# Designing a minibinder for the non-specific lipid-transfer protein of Zostera marina

Target sequence: MASFTSNTKMHRLSLFVVLLLATTYTASSFSCLGSLMSLISCQSYVTSQNNFPPPRSCCNAVTRLNARLTTTLLRQEACVCFKDYTSRMTNINDEKISSLPQACGLVLGFQIGTDINCTAIP

Starting binder sequence: LDELKDKLKDALANVKNRQEVADLMEEFLKKNFAAAAEQSGDSADSSFLADLYRQFLKHVEKFKKSGGEDDKTYDEVVDLFEELFQFIAEKHSQ

Co-folded model of the target and the binder:
Amino acid sequence: MASFTSNTKMHRLSLFVVLLLATTYTASSFSCLGSLMSLISCQSYVTSQNNFPPPRSCCNAVTRLNARLTTTLLRQEACVCFKDYTSRMTNINDEKISSLPQACGLVLGFQIGTDINCTAIP
Amino acid sequence: LDELKDKLKDALANVKNRQEVADLMEEFLKKNFAAAAEQSGDSADSSFLADLYRQFLKHVEKFKKSGGEDDKTYDEVVDLFEELFQFIAEKHSQ
């Protein structure tokens, strides 16, 4: 057998990286609680009457969540989650919710809000 | 269980910041995870999950010391909580 010591180490590293990706994440069902907890820094923005922009932590969380919502089903489940959650709150500013993606520099291709029909989300 | 998730959602609606979320997570896990982990007969999985719980507490402490402004640590707290919550949910399905 010819010696290919360099190739063997490179194959082990590649397999290790693949295994780590497989063990750390596979596309699974939507997590409503996890998403709500990640977005909690947006809560001060959407319940305030001031004209401050969303906190950086809010926009980072929105961006990260949007990247996880890769299918129509995931986006519709997120819609149901957030509509239910906002119904438990008082002092919600509907305009700040609907404008939050733009305020964070995101383009979603659909509107969000407290009055959205979740089955109509693409 | 859906009832457990609903109670957490109601509690979340009343919190004002990420520090209060971390307190809520901490309280939930103290009640639910430590007792379940101690009752486990499988020492290999129990040891890994106990280490994960210690990492969670360490990250919560680090996040609180930052004055609630450390986004990276907060994201790690949420990720660790979700892993621990999944363990508790699997126990409840029994």

All structures and effects on binding described here are a computer model's predictions, plausible but not measured.

## Round 1: Arg18Asn, Tyr74Asp and Asp75Glu

How do these changes in helices 2 and 4 compare with the parent, here the starting binder?

Result: They are predicted to impair binding severely, and no reliable pose emerges. In the parent, Arg18 rests against target Ile40, Tyr74 covers target Met37 and hydrogen-bonds to its backbone, and Asp75 forms a salt bridge with target Arg64. Replacing an aromatic ring with a charge beside methionine is a plausible cause. The parent stays.

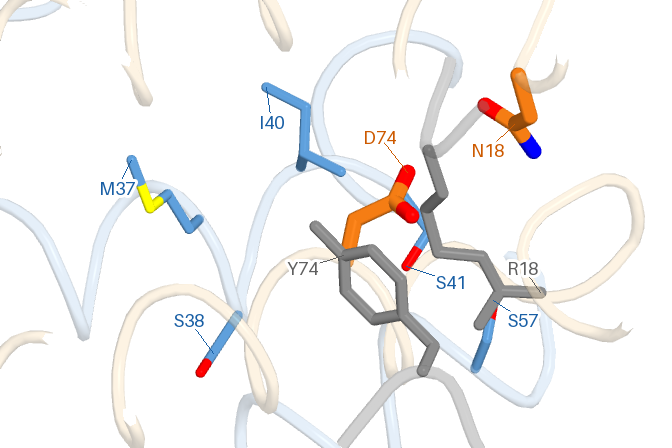
Arg18Asn and Tyr74Asp on the earlier pose near target Met37 and Ile40, with old side chains gray, new ones orange and target residues blue. The close-ups each come from a single predicted structure, whose polar contacts are dashed; some don't hold up in repeat predictions, and the text doesn't count them.

## Round 2: Lys16Asn and Val78Ile

What follows from a neutral loop residue and a slightly larger side chain in helix 4?

Result: The pair is predicted to improve binding and becomes the parent. Val78 touches only target Met37, whereas Ile78 also reaches Gly34 and Ser38. Asn16 grazes target Ile40 and Ser44, where lysine has no lasting contact. Either change could contribute.

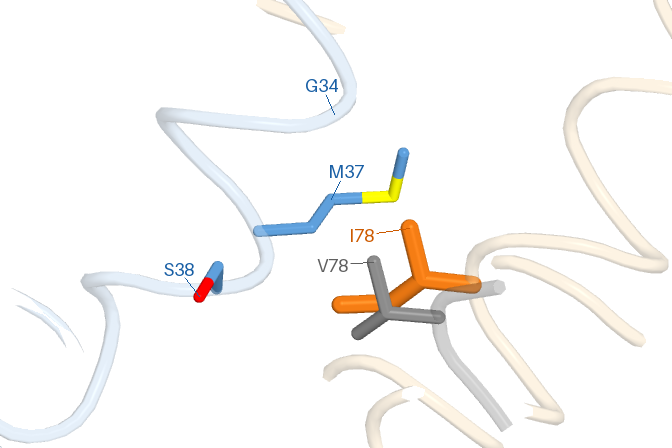
Val78Ile beside target Gly34, Met37 and Ser38.

## Round 3: Asp6Arg and Asp75Gln

What happens when two of the binder's aspartates lose their negative charge?

Result: Binding is predicted to be greatly impaired, with no dependable placement, so the parent stands. Asp6 pairs with target Arg88 and Asp75 with target Arg64. Neither replacement can form these salt bridges, and Arg6 may repel its former partner.

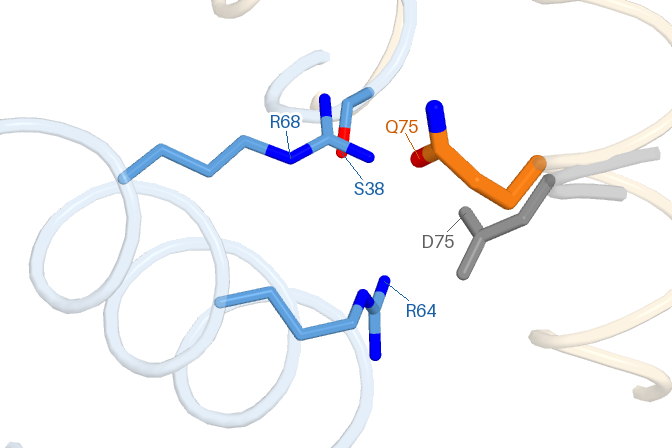
Asp75Gln on the earlier pose near target Arg64 and Arg68.

## Round 4: Lys9Ile, Asn17Thr and Phe85His

How does the binder fare with changes in helix 1, the following loop and helix 4?

Result: This set is predicted to improve binding and is carried forward. Lys9 pairs with target Asp84 but sits near the like charge of Arg88. Ile9 gives up that salt bridge and packs against target Leu36, Tyr85 and Arg88, while binder Leu12 also gains Leu36. Nonpolar packing may suit this spot better. Thr17, like the asparagine, only brushes target Ile40, and His85 has less contact with target Leu33 than the phenylalanine.

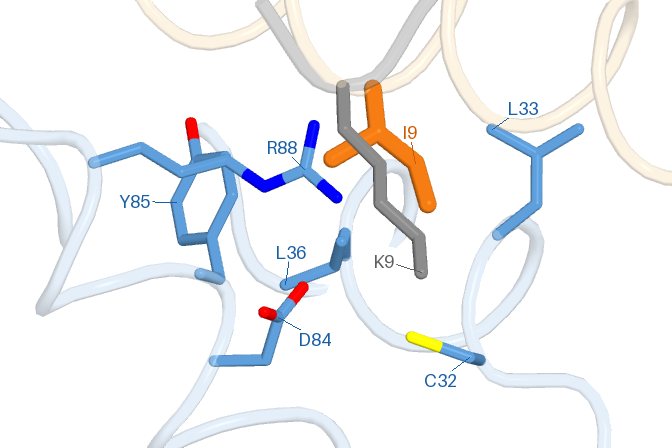
Lys9Ile among target Leu36, Asp84, Tyr85 and Arg88.

## Round 5: Thr17His and Val21Leu

What do larger side chains do in the loop and helix 2?

Result: They are predicted to impair binding sharply and are dropped. His17 still skims target Ile40, and Leu21 meets target Met37 and Ile40 as valine does. The contacts do not explain the loss.

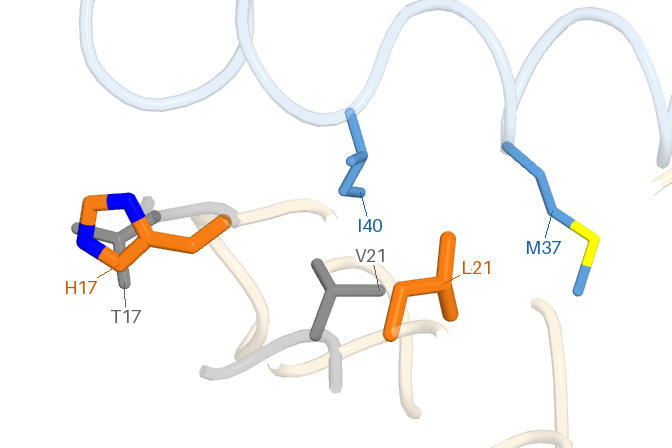
Val21Leu and Thr17His near target Met37 and Ile40.

## Round 6: Val15Asn and Phe81Met

What is the effect of a polar loop residue and a flexible side chain in helix 4?

Result: A large impairment of binding is predicted, with the pose uncertain, and the parent is kept. Val15 lies against target Ile40, its backbone hydrogen-bonded to Gln43, and Phe81 presses on target Met37. Both changes may weaken the cover over this nonpolar patch.

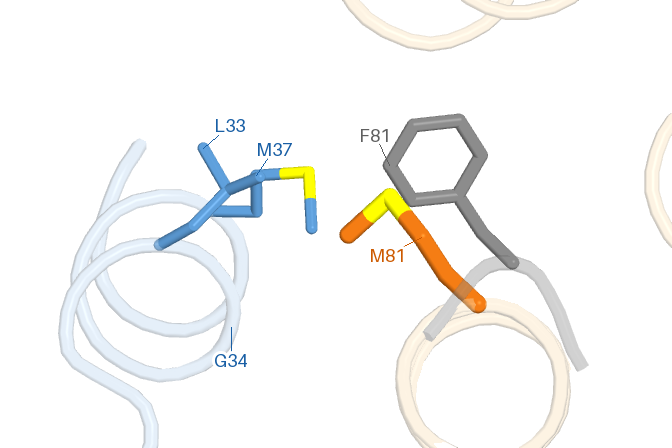
Phe81Met on the earlier pose near target Leu33, Gly34 and Met37.

## Round 7: Asn16Ser and Met25Gln

How does the binder respond to a smaller residue 16 and a polar residue 25?

Result: The combination is predicted to impair binding heavily and yields no trustworthy pose, so it is discarded. Asn16 only grazes target Ile40, Gln43 and Ser44, while Met25 packs against target Met37. A polar amide probably makes a poorer neighbor for that methionine.

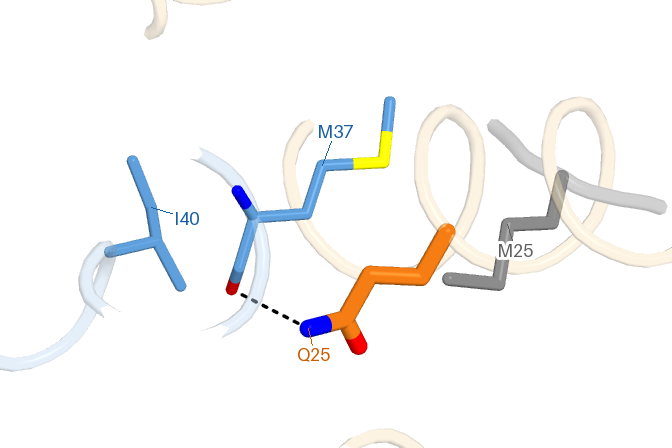
Met25Gln near target Met37 and Ile40.

## Round 8: Met25Gln and Glu69Lys

What if the same glutamine comes with a charge reversal in a loop?

Result: Binding is again predicted to be severely impaired, with no settled pose, and the parent remains. Glu69 has no regular target contact. Since both variants with Gln25 fare badly, lost packing between binder Met25 and target Met37 is the likeliest shared cause, though it is never tested alone.

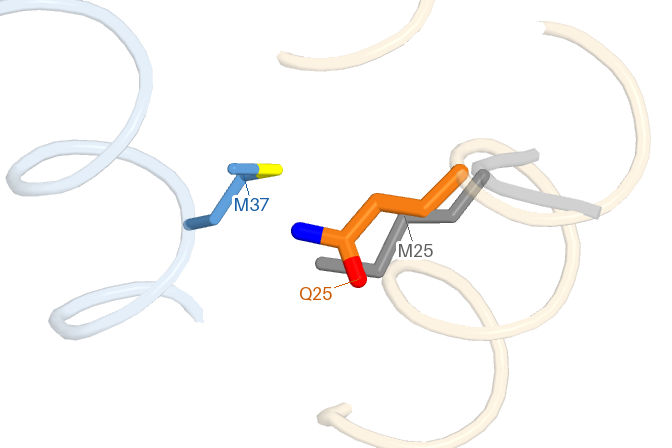
Met25Gln on the earlier pose beside target Met37.

## Round 9: Ala13Lys and Val15Phe

What comes of two bulkier residues around the end of helix 1?

Result: Together they are predicted to improve binding, giving a new parent. Lys13 keeps alanine's packing and backbone hydrogen bond with target Tyr85, adds a backbone bond to Gln43, and lies along Arg88 and Met89. Its long hydrocarbon stem may supply useful surface despite the charged tip. Phe15 keeps the backbone bond to target Gln43 but loses Ile40. Nearby, binder Ile9 trades target Arg88 for Leu33, and binder Asn16 settles against target Ser44. Neither change can be credited alone.

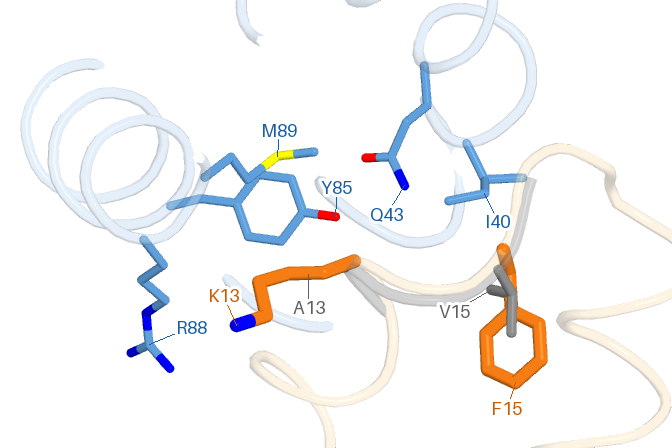
Ala13Lys and Val15Phe near target Ile40, Gln43, Tyr85, Arg88 and Met89.

## Round 10: Lys5Glu, Glu82Asp and Lys91Gln

What results from replacing two lysines and shortening a glutamate?

Result: Predicted binding is essentially unchanged, and the parent is retained. Asp82 preserves the hydrogen bond to target Ser31, and residue 91 stays out of contact. Glu5 newly touches target Leu33, and binder Asp79 gains a salt bridge with target Arg68, without a net benefit.

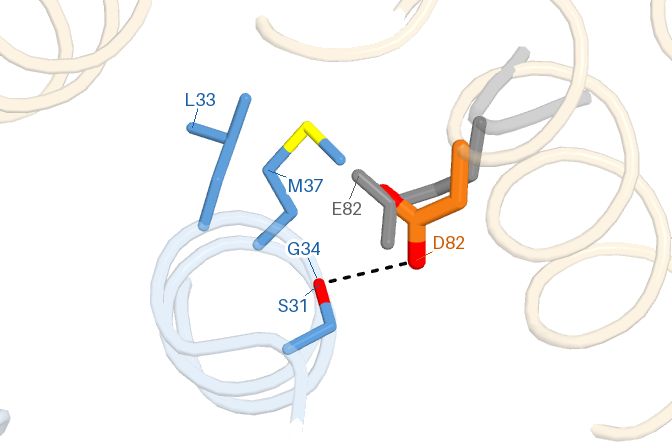
Glu82Asp near target Ser31, Leu33 and Gly34.

## Round 11: Ile9Val, Leu12Ile and Asp71Ser

How do two reshaped nonpolar residues and a serine affect the design?

Result: They are predicted to impair binding greatly, leaving the placement unresolved and the parent in place. Ile9 contacts target Leu33, Leu36 and Tyr85. Leu12 fits against target Leu36, Met37 and Tyr85, with backbone hydrogen bonds to Gln43 and Tyr85. Shortening one and moving the other's branch point may spoil this fit. Serine may also miss Asp71's hydrogen bond to target Asn60.

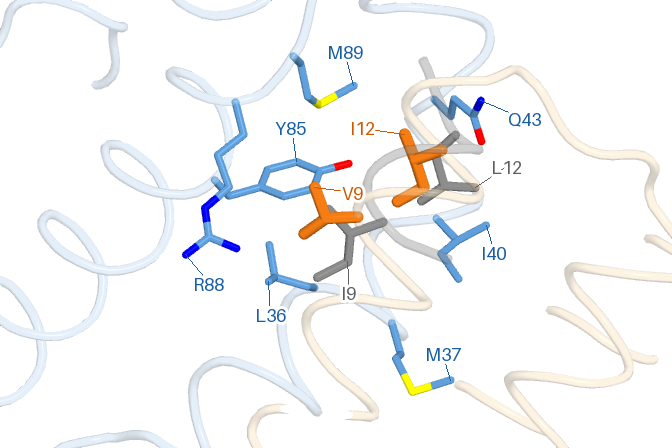
Leu12Ile and Ile9Val near target Leu36, Met37, Gln43 and Tyr85.

## Round 12: Arg18Gly and Glu38Ala

What happens when two long side chains in helix 2 are cut back?

Result: The prediction is strongly impaired binding with no convincing pose, so neither change is kept. Glycine removes the side chain with which Arg18 leans on target Ile40, and it may also loosen the helix. Binder Glu38 has no consistent target contact to lose.

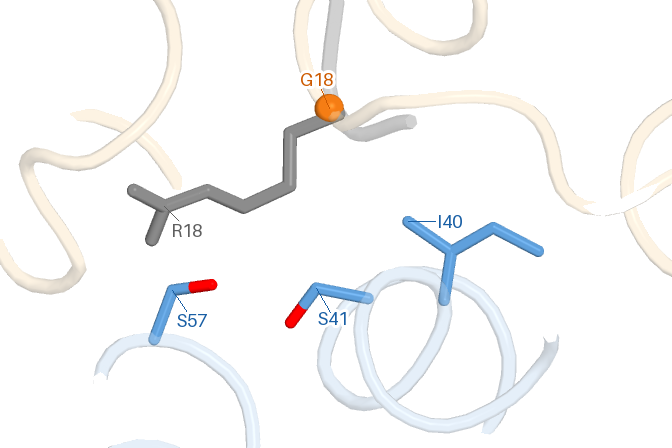
Arg18Gly on the earlier pose near target Ile40, Ser41 and Ser57.

## Round 13: Leu1Met and Gln19Lys

What do changes at the binder's tip and in helix 2 bring?

Result: They are predicted to impair binding by a wide margin, and the parent holds. Neither position steadily touches the target, before or after. Binder Ile9 and Lys13 gain contacts with target Arg88, while binder Asn16 and Tyr74 lose target Ser44 and Ser38, respectively. These shifts do not readily explain so large a drop.

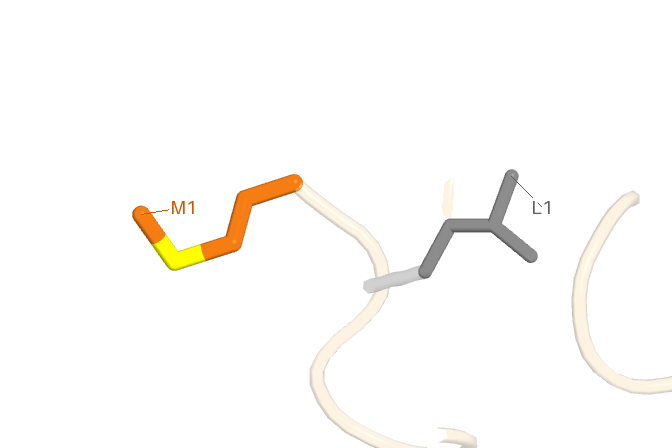
Leu1Met with the old binder laid onto the new pose, and no target residue near enough to draw.

## Round 14: Ile9Asn and Tyr74Phe

How does adding a polar group at 9 and removing one at 74 turn out?

Result: Binding is predicted to be badly impaired, and no clear pose is found, so the parent continues. Asn9 puts an amide where isoleucine meets target Leu33, Leu36 and Tyr85. Phe74 retains the ring but lacks the hydroxyl for bonding to the backbone of target Met37. Either could be costly.

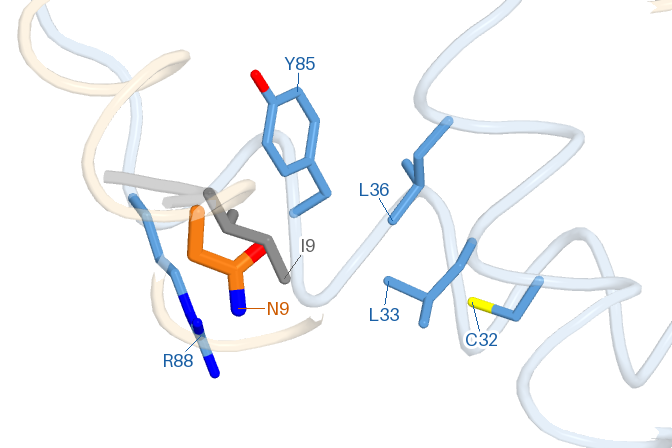
Ile9Asn near target Leu33, Leu36 and Tyr85.

## Round 15: Ile9Leu, Asp10Arg and Ile78Val

What follows when two nonpolar swaps accompany a charge reversal?

Result: This trio is predicted to impair binding substantially and is set aside. Leu9 keeps only target Leu33, and binder Leu12 loses target Leu36. Arg10 forfeits the salt bridge to target Arg88, and binder Asp6 loses its bridge too. Val78 no longer reaches target Ser38, although binder Glu82 gains target Gly34. The damage seems concentrated along helix 1.

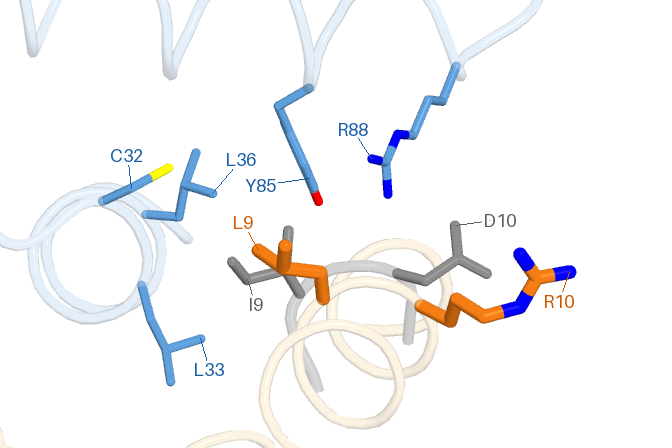
Ile9Leu and Asp10Arg near target Leu33, Leu36, Tyr85 and Arg88.

## Round 16: Phe15Leu, Val21Leu and Asp71Asn

How does the design do with two leucines and an amide in place of an acid?

Result: A steep impairment of binding is predicted, without a credible pose, and the parent is unchanged. Phe15 bonds to target Gln43 through its backbone, and Asp71 bonds to target Asn60, both feasible in principle for their replacements. Leu21 also appears in round 5, hinting that valine fits better against target Met37 and Ile40.

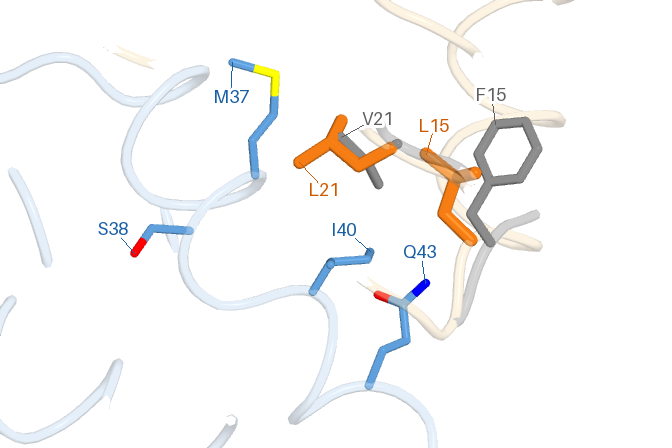
Val21Leu and Phe15Leu on the earlier pose near target Met37, Ile40 and Gln43.

## Round 17: Asp71Glu and Glu82Phe

What do a longer acid and a new aromatic ring do in helix 4?

Result: They are predicted to impair binding drastically, with the pose in doubt, and are not adopted. Phenylalanine cannot reproduce Glu82's hydrogen bond to target Ser31, and the longer Glu71 may be misaligned with target Asn60.

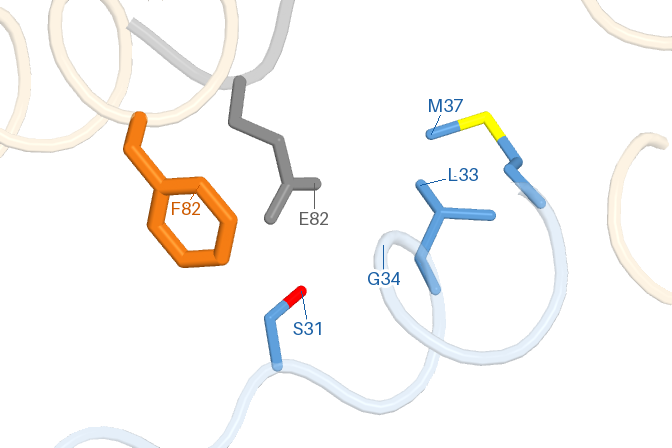
Glu82Phe on the earlier pose near target Ser31, Leu33 and Gly34.

## Round 18: Asp6Tyr, Val21Trp and Tyr74Val

What if aromatic rings are added at 6 and 21 and removed at 74?

Result: Predicted binding is far weaker, and no firm placement emerges, so the parent stays. Tyr6 cannot form the salt bridge to target Arg88, and Trp21 may crowd target Met37 and Ile40. Val74 lacks both the ring that covers target Met37 and Ser38 and the hydrogen-bonding hydroxyl.

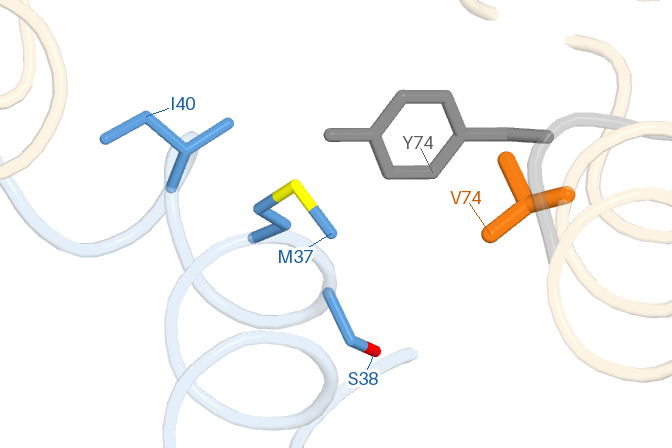
Tyr74Val on the earlier pose near target Met37, Ser38 and Ile40.

## Round 19: Leu1Met, Ile78Val and Glu82Asp

How do three previously tried changes behave together?

Result: Binding is predicted to stay about level, and the parent is kept. Met1 remains out of contact, Val78 retains target Gly34 and Met37 but loses Ser38, and Asp82 still bonds to target Ser31. Binder Ile9, Asp79 and His85 gain target Arg88, Arg68 and Leu33, respectively. This suggests that Leu1Met and Ile78Val are not the main causes of the losses in rounds 13 and 15.

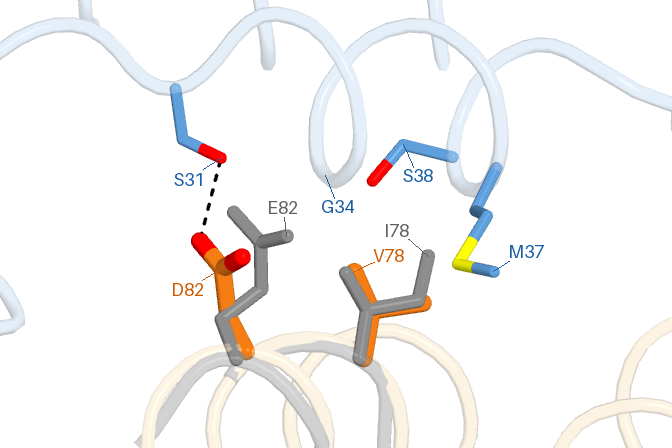
Ile78Val and Glu82Asp near target Ser31, Gly34, Met37 and Ser38, with the old binder laid onto the new pose.

## The final design

The best design is the parent from round 9, carrying Lys9Ile, Ala13Lys, Val15Phe, Lys16Asn, Asn17Thr, Val78Ile and Phe85His. It is predicted to bind far better than the starting binder, with a confidently modelled interface.

Final binder sequence: LDELKDKLIDALKNFNTRQEVADLMEEFLKKNFAAAAEQSGDSADSSFLADLYRQFLKHVEKFKKSGGEDDKTYDEVIDLFEELHQFIAEKHSQ

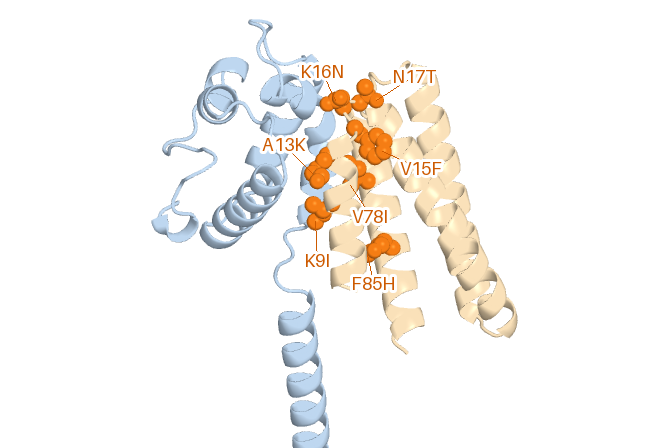
The final complex, with the target pale blue, the binder pale orange and side chains that differ from the start as orange spheres.

## What this target wants from a binder

Because changes always come in groups, preferences at single positions are inferences. The predictions favor nonpolar cover around target Met37, supplied by binder Leu12, Val21, Met25, Tyr74, Ile78 and Phe81, with Arg18 lying against target Ile40. Along helix 1, they favor Leu8, Ile9 and Leu12 against the patch formed by target Leu33, Leu36 and Tyr85, and a long Lys13 reaching target Met89. The binder's backbone at 12, 13 and 15 provides hydrogen bonds to target Gln43 or Tyr85.

Around this core, the predictions favor acids: binder Asp6 and Asp10 for target Arg88, Asp75 for target Arg64, Asp71 for target Asn60, and glutamate or aspartate at 82 for target Ser31. Position 78 appears to tolerate valine as well as isoleucine.

The predictions argue against removing or reversing those negative charges, placing polar side chains at 9 or 25, enlarging Val21, reshaping Ile9 or Leu12, and replacing Arg18 or Tyr74.